# Side-chain swaps in a minibinder against N-acetylglutamate synthase

The target is N-acetylglutamate synthase from Actinomycetes, possibly a single domain of it.

Target sequence: MIDYDGRSFRNTGYPAGEDAPVGHYRQDGDLLWADFDGGPVRRGSLNGRVEPDGNLEFAYTMVLADGEVVAGRCWSTPEFLDDGRIRLNERWERYGAHADSGESALEEVRT

Starting binder sequence: SRLETPEEVIEKFLASFNRLMRQLNKVEKRIKKTKDKEDKAYLEDAAQQIFDMIESLIKSFEEKLAAALAQ

Co-folded model of the target and the binder:
Amino acid sequence: MIDYDGRSFRNTGYPAGEDAPVGHYRQDGDLLWADFDGGPVRRGSLNGRVEPDGNLEFAYTMVLADGEVVAGRCWSTPEFLDDGRIRLNERWERYGAHADSGESALEEVRT
Amino acid sequence: SRLETPEEVIEKFLASFNRLMRQLNKVEKRIKKTKDKEDKAYLEDAAQQIFDMIESLIKSFEEKLAAALAQ
């Protein structure tokens, strides 16, 4: 099973050096959780699970910088980069009045 | 919501297995080209984690296939 515990992931949709969402992932067995903030995200959190092939499935909530409250789901597939860092390729959905869906990617940042 | 057929279980397994095998091969090739001791150790850890995922995937596949065939 892949070990996400203590790894941090930055949203690649933001130019290098720019303030961007960063999440701090924790894991216990197949249980996954994280806190994230940065860019338009004032505070976010996620809870979910890790599948045997390293795929992630989680629900998230966040408060945006403009005060909006968002809830959604995400499915992530890990890919190992040439330098051994993890990239997470994400498909996400948002619920309710903000119903939307999309794709995004995160890349591991060294701490 | 519905039970997976044996065909769906096999198809999902092959997709994940082929993805992980391609990633393992890429990392192993990079290890051979890497001279820096720290960078190499990081890549070797990544290769080990990919190997462990493949083992977990095979075990999960055997269980899911058995369940799908029992239906």

All structures here are modelled, and every outcome reflects a computed assessment of the interface rather than a measured affinity.

## 1. R30Q, E44I and M53A

The starting binder is the first incumbent, or best design so far. Its Arg30, on helix 1, forms a salt bridge with target Asp82. On helix 2, Glu44 has no steady contact, while Met53 packs against target Met1, Ile2, Asp53 and Phe80.

The variant ranks lower and cannot be placed reliably on the target. Shortening the methionine probably leaves a gap, but the three swaps cannot be judged separately.

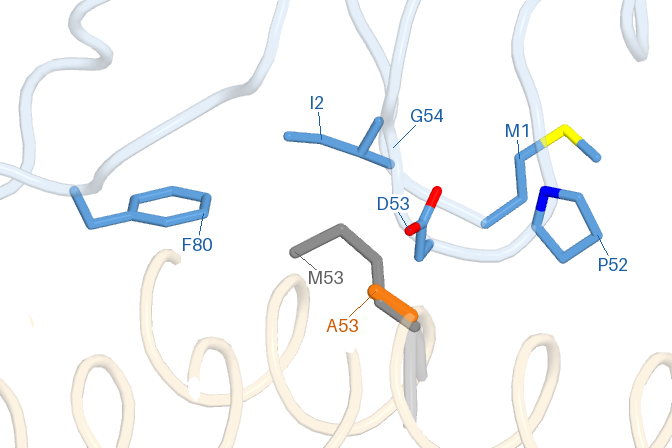
M53A overlaid on the incumbent's pose near target Met1, Ile2, Asp53 and Phe80, with the old side chain gray, the new one orange and target residues blue. Throughout, dashed lines are the polar contacts of just the one model drawn; the description keeps to bonds found in a majority of the models.

## 2. Y42L

Binder Tyr42, on helix 2, lies against target Gly84 and Arg85 and hydrogen-bonds to target Glu108.

Predicted affinity falls, and no dependable binding mode emerges. Leucine has neither the ring nor the hydroxyl, and the starting design may rely on those contacts.

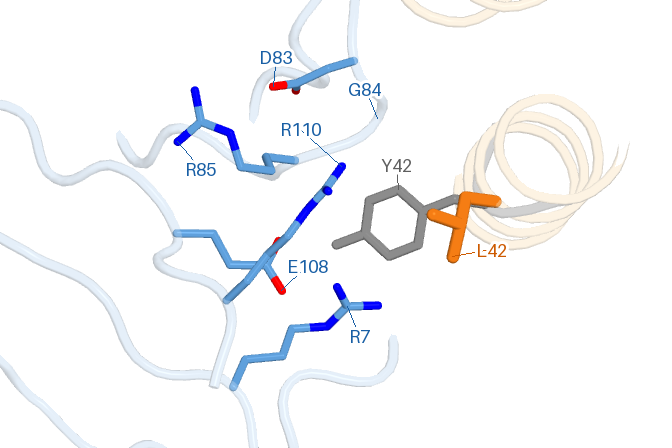
Y42L overlaid on the incumbent's pose near target Gly84, Arg85 and Glu108.

## 3. Y42Q, Q49H and S56F

These swaps run along binder helix 2, beginning with the tyrosine beside target Gly84 and Arg85. Gln49 hydrogen-bonds to target Arg7 and the Asp3 backbone. Ser56 hydrogen-bonds to the backbone of target Met1 and rests on target Pro52.

The variant is inferior by the score, with an uncertain pose. Disturbed hydrogen bonds or crowding by phenylalanine could each be responsible.

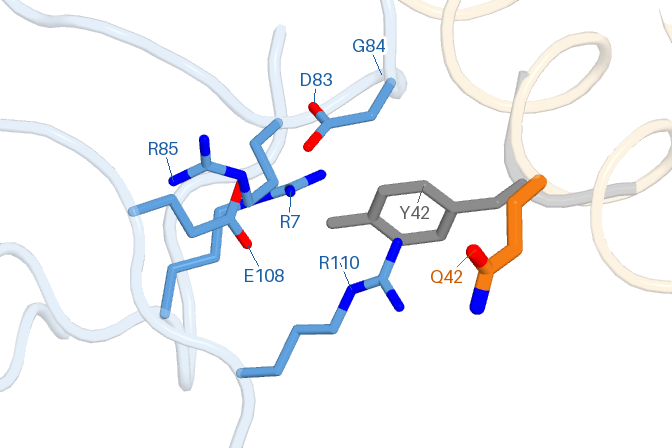
Y42Q overlaid on the incumbent's pose beside target Gly84, Arg85 and Glu108.

## 4. Q49R

Here the only swap is at binder Gln49, the partner of target Asp3 and Arg7.

The variant ranks lower, and its position on the target is unresolved. Glutamine's amide both donates and accepts hydrogen bonds. Arginine only donates and would bring positive charge near target Arg7, a likely mismatch.

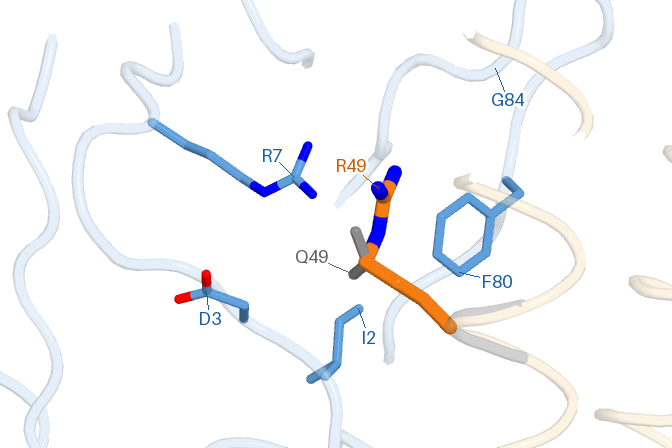
Q49R overlaid on the incumbent's pose near target Asp3, Arg7 and Phe80.

## 5. Q23A, Y42R and I50T

Binder Gln23, on helix 1, hydrogen-bonds to the backbone of target Pro78. On helix 2, Tyr42 touches target Gly84, Arg85 and Glu108, and Ile50 packs on target Phe80.

Predicted affinity falls, and the model finds no convincing complex. A hydrogen-bonding group, an aromatic ring and some hydrophobic surface disappear together, so no single cause can be assigned.

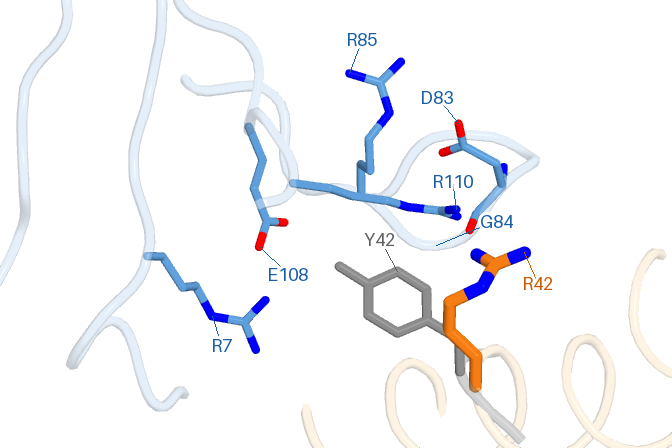
Y42R overlaid on the incumbent's pose near target Gly84, Arg85, Glu108 and Arg110.

## 6. L20I and D45Q

Binder Leu20, on helix 1, packs against Asp53 in a target loop. Binder Asp45, on helix 2, only grazes target Arg7.

The variant is superior by the score and becomes the incumbent, carrying both swaps forward. Ile20 still meets target Asp53, Gln45 makes no steady contact, and binder Met53 loses its packing on target Phe80. These contacts do not explain the gain, and neither swap can be credited alone.

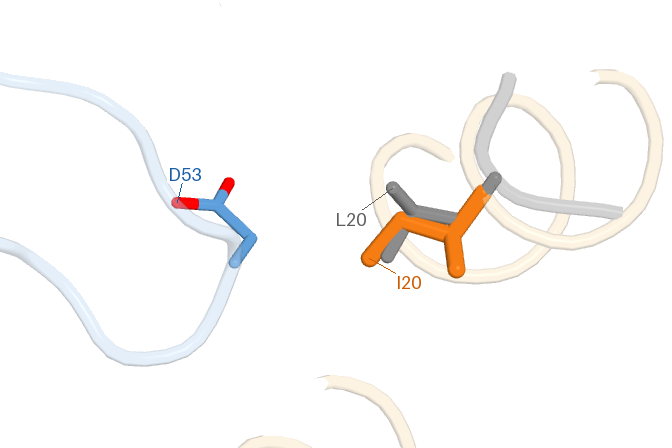
L20I beside target Asp53.

## 7. R19K and D39E

Binder Arg19, on helix 1, forms a salt bridge with target Asp53, hydrogen-bonds to that residue's backbone and to target Asn55, and packs on target Thr77. Binder Asp39, on helix 2, brushes target Arg110.

Although both swaps preserve charge, the variant ranks far lower and has no trustworthy pose. Lysine probably cannot reproduce the spread of hydrogen bonds made by arginine's flat guanidinium group, though D39E may contribute.

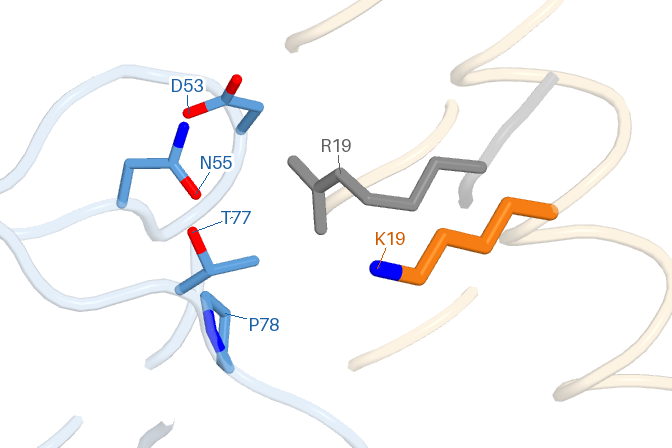
R19K near target Asp53, Asn55, Thr77 and Pro78.

## 8. K26R

Binder Lys26, on helix 1, pairs with target Asp82 in the starting design but has no steady partner in the incumbent.

Predicted affinity falls. Arg26 gains a salt bridge with target Glu79, but binder Arg19 loses its hydrogen bond to the target Asp53 backbone, and binder Met53 no longer packs on target Met1. The new ion pair may come at the cost of a poorer fit elsewhere.

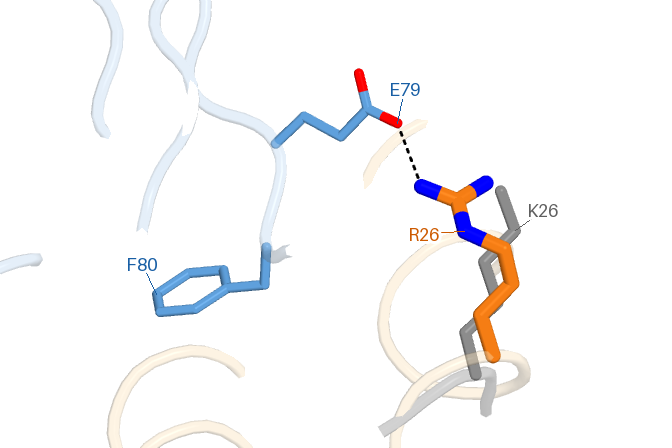
K26R beside target Glu79 and Phe80.

## 9. Q49E and S60N

Binder Gln49 now packs on target Asp3 and hydrogen-bonds to target Arg7. Farther along helix 2, Ser60 rests against target Pro52.

The variant is inferior by the score, and its docking is uncertain. Glutamate might pair with target Arg7, but it loses the amide donor and sets a negative charge near target Asp3. The larger asparagine could also fit poorly against the proline.

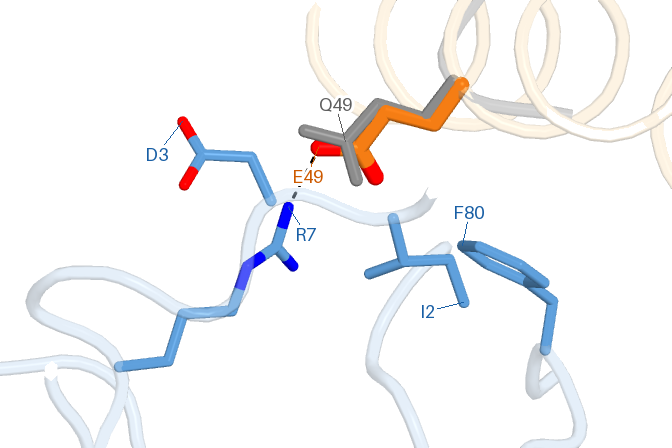
Q49E near target Ile2, Asp3, Arg7 and Phe80.

## 10. R19H and S56M

Binder Arg19 engages target Asp53, Asn55 and Thr77. Binder Ser56 packs on target Met1 and Pro52 and hydrogen-bonds to the Met1 backbone.

This variant ranks lower, without a well-defined complex. Histidine is shorter than arginine and mostly uncharged, while methionine is bulkier than serine and lacks its hydroxyl. Either swap could weaken a polar attachment.

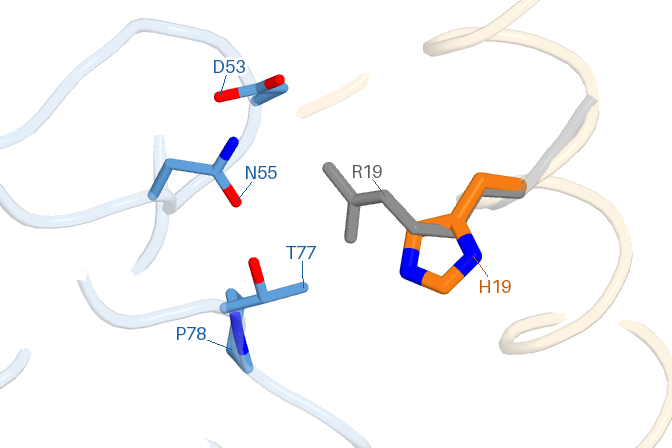
R19H overlaid on the incumbent's pose near target Asp53, Asn55 and Thr77.

## 11. Q23N

Binder Gln23 hydrogen-bonds to the backbone of Pro78 in a target strand. Asparagine offers the same amide on a side chain one methylene shorter.

Predicted affinity rises sharply, and the variant becomes the incumbent. Asn23 packs on target Glu79 and Phe80 and hydrogen-bonds to the Phe80 backbone, while binder Arg19 takes over the bond to target Pro78. The shorter amide appears to let both side chains engage the strand. This evidently outweighs the losses: binder Tyr42 leaves target Arg85 and Glu108, and binder Met53 leaves target Met1.

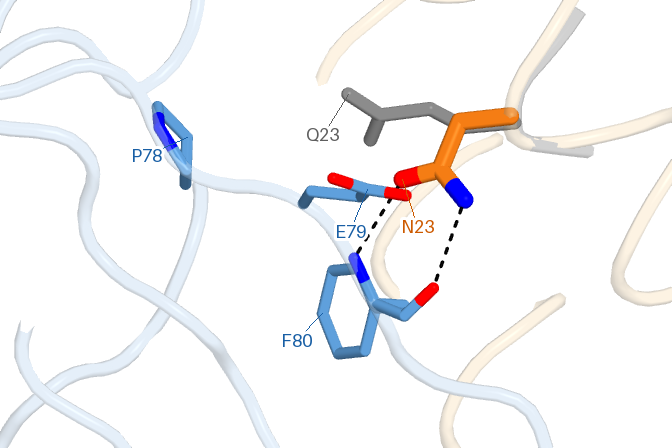
Q23N alongside target Pro78, Glu79 and Phe80.

## 12. R30I

In the incumbent, binder Arg30 packs against target Asp82 without the original salt bridge.

The variant is inferior by the score. Ile30 still touches target Asp82, so the contacts alone do not account for the decline. A purely hydrophobic side chain may be a poorer neighbour for a carboxylate than a polar one.

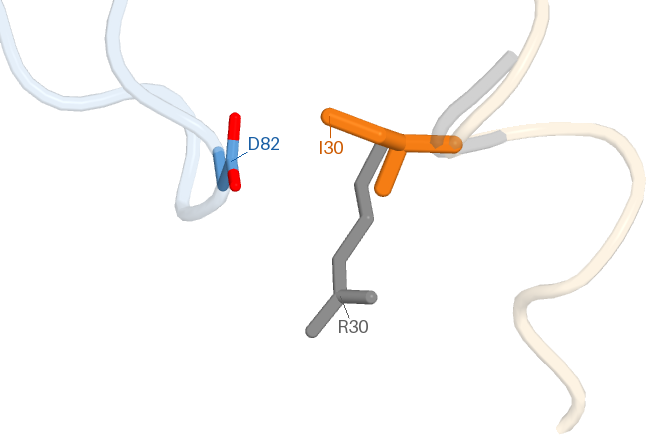
R30I beside target Asp82.

## 13. S16E and R19P

Binder Ser16, on helix 1, packs on and hydrogen-bonds to target Asp53. One turn along, Arg19 links target Asp53, Asn55, Thr77 and Pro78.

Predicted affinity falls steeply, and no reliable pose remains. Glutamate would face a like charge on target Asp53, while proline removes the arginine's network and tends to break helices. Both are plausible causes.

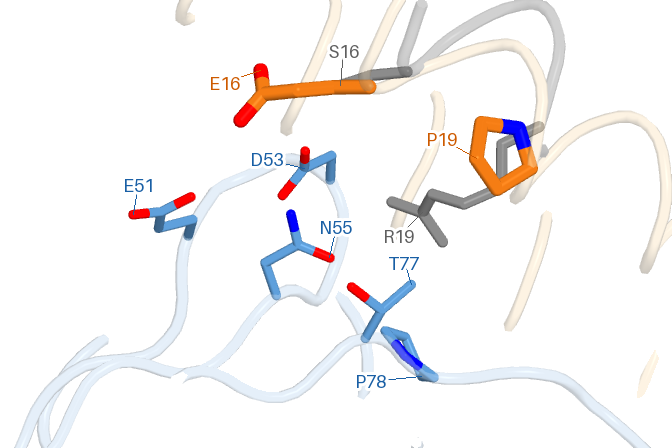
S16E and R19P overlaid on the incumbent's pose near target Asp53, Asn55, Thr77 and Pro78.

## 14. R30Q and F51E

Binder Arg30 lies against target Asp82, whereas binder Phe51, on helix 2, has no steady contact with the target.

The variant ranks about level with the incumbent, which is retained. Gln30 keeps the packing on target Asp82, and Glu51 stays out of the interface. A neutral polar side chain seems sufficient at position 30, unless the two swaps offset each other.

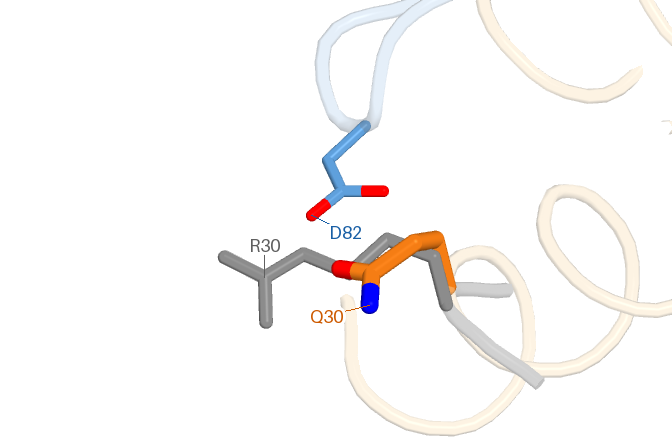
R30Q beside target Asp82.

## 15. Y42R

Binder Tyr42 now packs against target Asp83, Gly84 and Arg110.

The variant ranks far lower and cannot be docked with confidence. Despite the nearby aspartate, the new positive charge may be repelled by target Arg110, with Arg7 and Arg85 also in the vicinity.

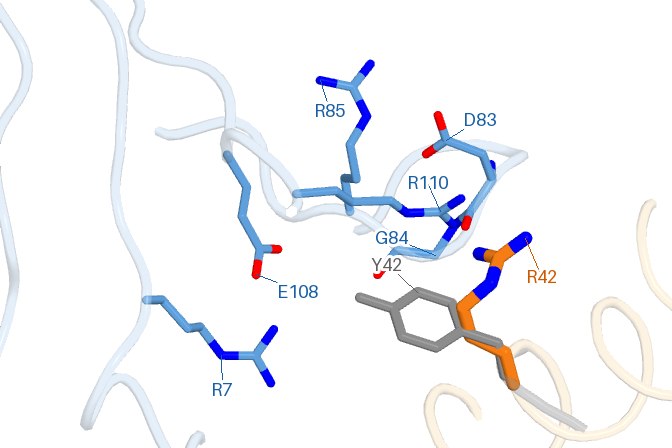
Y42R overlaid on the incumbent's pose among target Arg7, Asp83, Gly84, Arg85 and Arg110.

## 16. A41G, Y42L and E62K

All three swaps lie on binder helix 2. Ala41 and Glu62 make no steady target contact, and Tyr42 rests on target Asp83, Gly84 and Arg110.

Predicted affinity rises, and the new incumbent keeps all three. Gly41 and Lys62 remain out of contact, and Leu42 only skims the tyrosine's former partners. Binder Leu43 gains packing on target Asp82, and binder Ser56 regains it on target Met1, suggesting a small resettling of the helix.

Y42L alone ranks lower in variant 2, where the tyrosine still bonds to target Glu108. With that bond already gone, the ring may be dispensable, although the accompanying swaps could equally explain the difference.

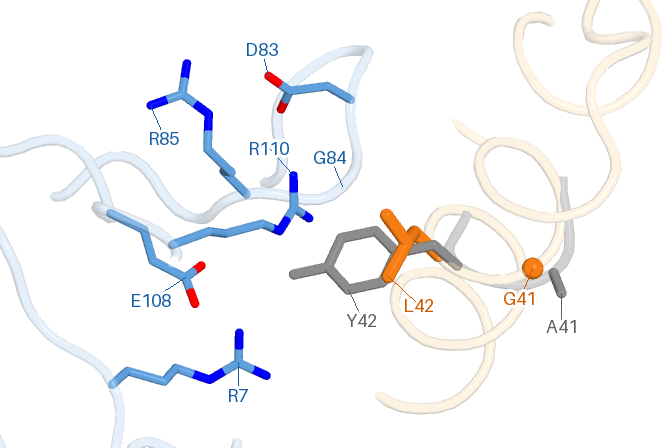
Y42L and A41G near target Asp83, Gly84 and Arg110.

## 17. L43K and I50T

On binder helix 2, Leu43 packs against target Asp82 and Asp83, and Ile50 against target Phe80.

The variant is far inferior by the score, with no credible placement. Lysine might seem suited to the acidic loop but may pack less well than leucine, and threonine offers the phenyl ring less hydrophobic surface. Both variants containing I50T rank lower, but neither isolates it.

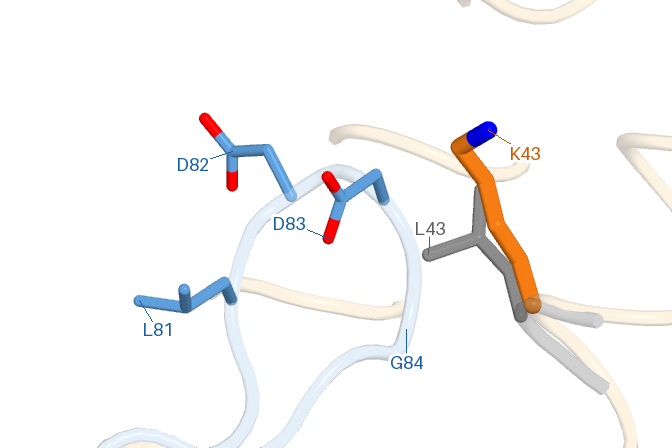
L43K overlaid on the incumbent's pose near target Leu81, Asp82, Asp83 and Gly84.

## What the target asks of a binder

The best design is variant 16, which carries L20I, Q23N, A41G, Y42L, D45Q and E62K. It ranks far higher than the start, and its interface is predicted with confidence.

Final binder sequence: SRLETPEEVIEKFLASFNRIMRNLNKVEKRIKKTKDKEDKGLLEQAAQQIFDMIESLIKSFKEKLAAALAQ

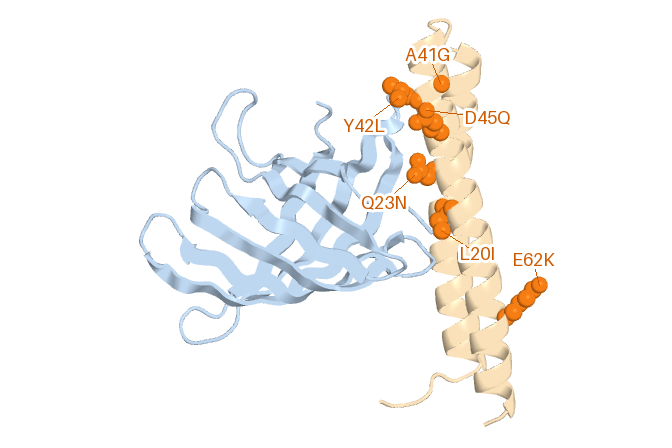
The final complex, with the target pale blue, the binder pale orange and side chains that differ from the start shown as orange spheres.

On binder helix 1, the predictions favor precisely placed polar groups. Ser16 and Arg19 hold target Asp53, with Ile20 packed alongside, and the arginine also reaches target Asn55, Thr77 and Pro78. Asn23, bonded to the target Phe80 backbone, gives the clearest gain from a single swap. Lys26 ends up paired with target Glu79, and position 30 appears to prefer a polar residue beside target Asp82.

On binder helix 2, the predictions favor nonpolar packing: Ala46 and Ile50 on target Phe80, Leu43 on target Asp82 and Asp83, and Met53 on target Ile2 and Asp53. The neutral amide of Gln49 bridges target Asp3 and Arg7. Small serines at binder positions 56 and 60 lie against target Pro52, while Ser56 and the backbone of binder Asp52 hydrogen-bond to target Met1. Support for several of these preferences comes only from modelled contacts or combined swaps.

Single swaps argue against arginine at binder positions 26, 42 and 49, and against isoleucine at 30. Combined swaps also caution against replacing Arg19, shrinking Ile50 or Met53, or enlarging the serines. Leucine at position 42 depends on its context, so a swap is best judged within the design that will carry it.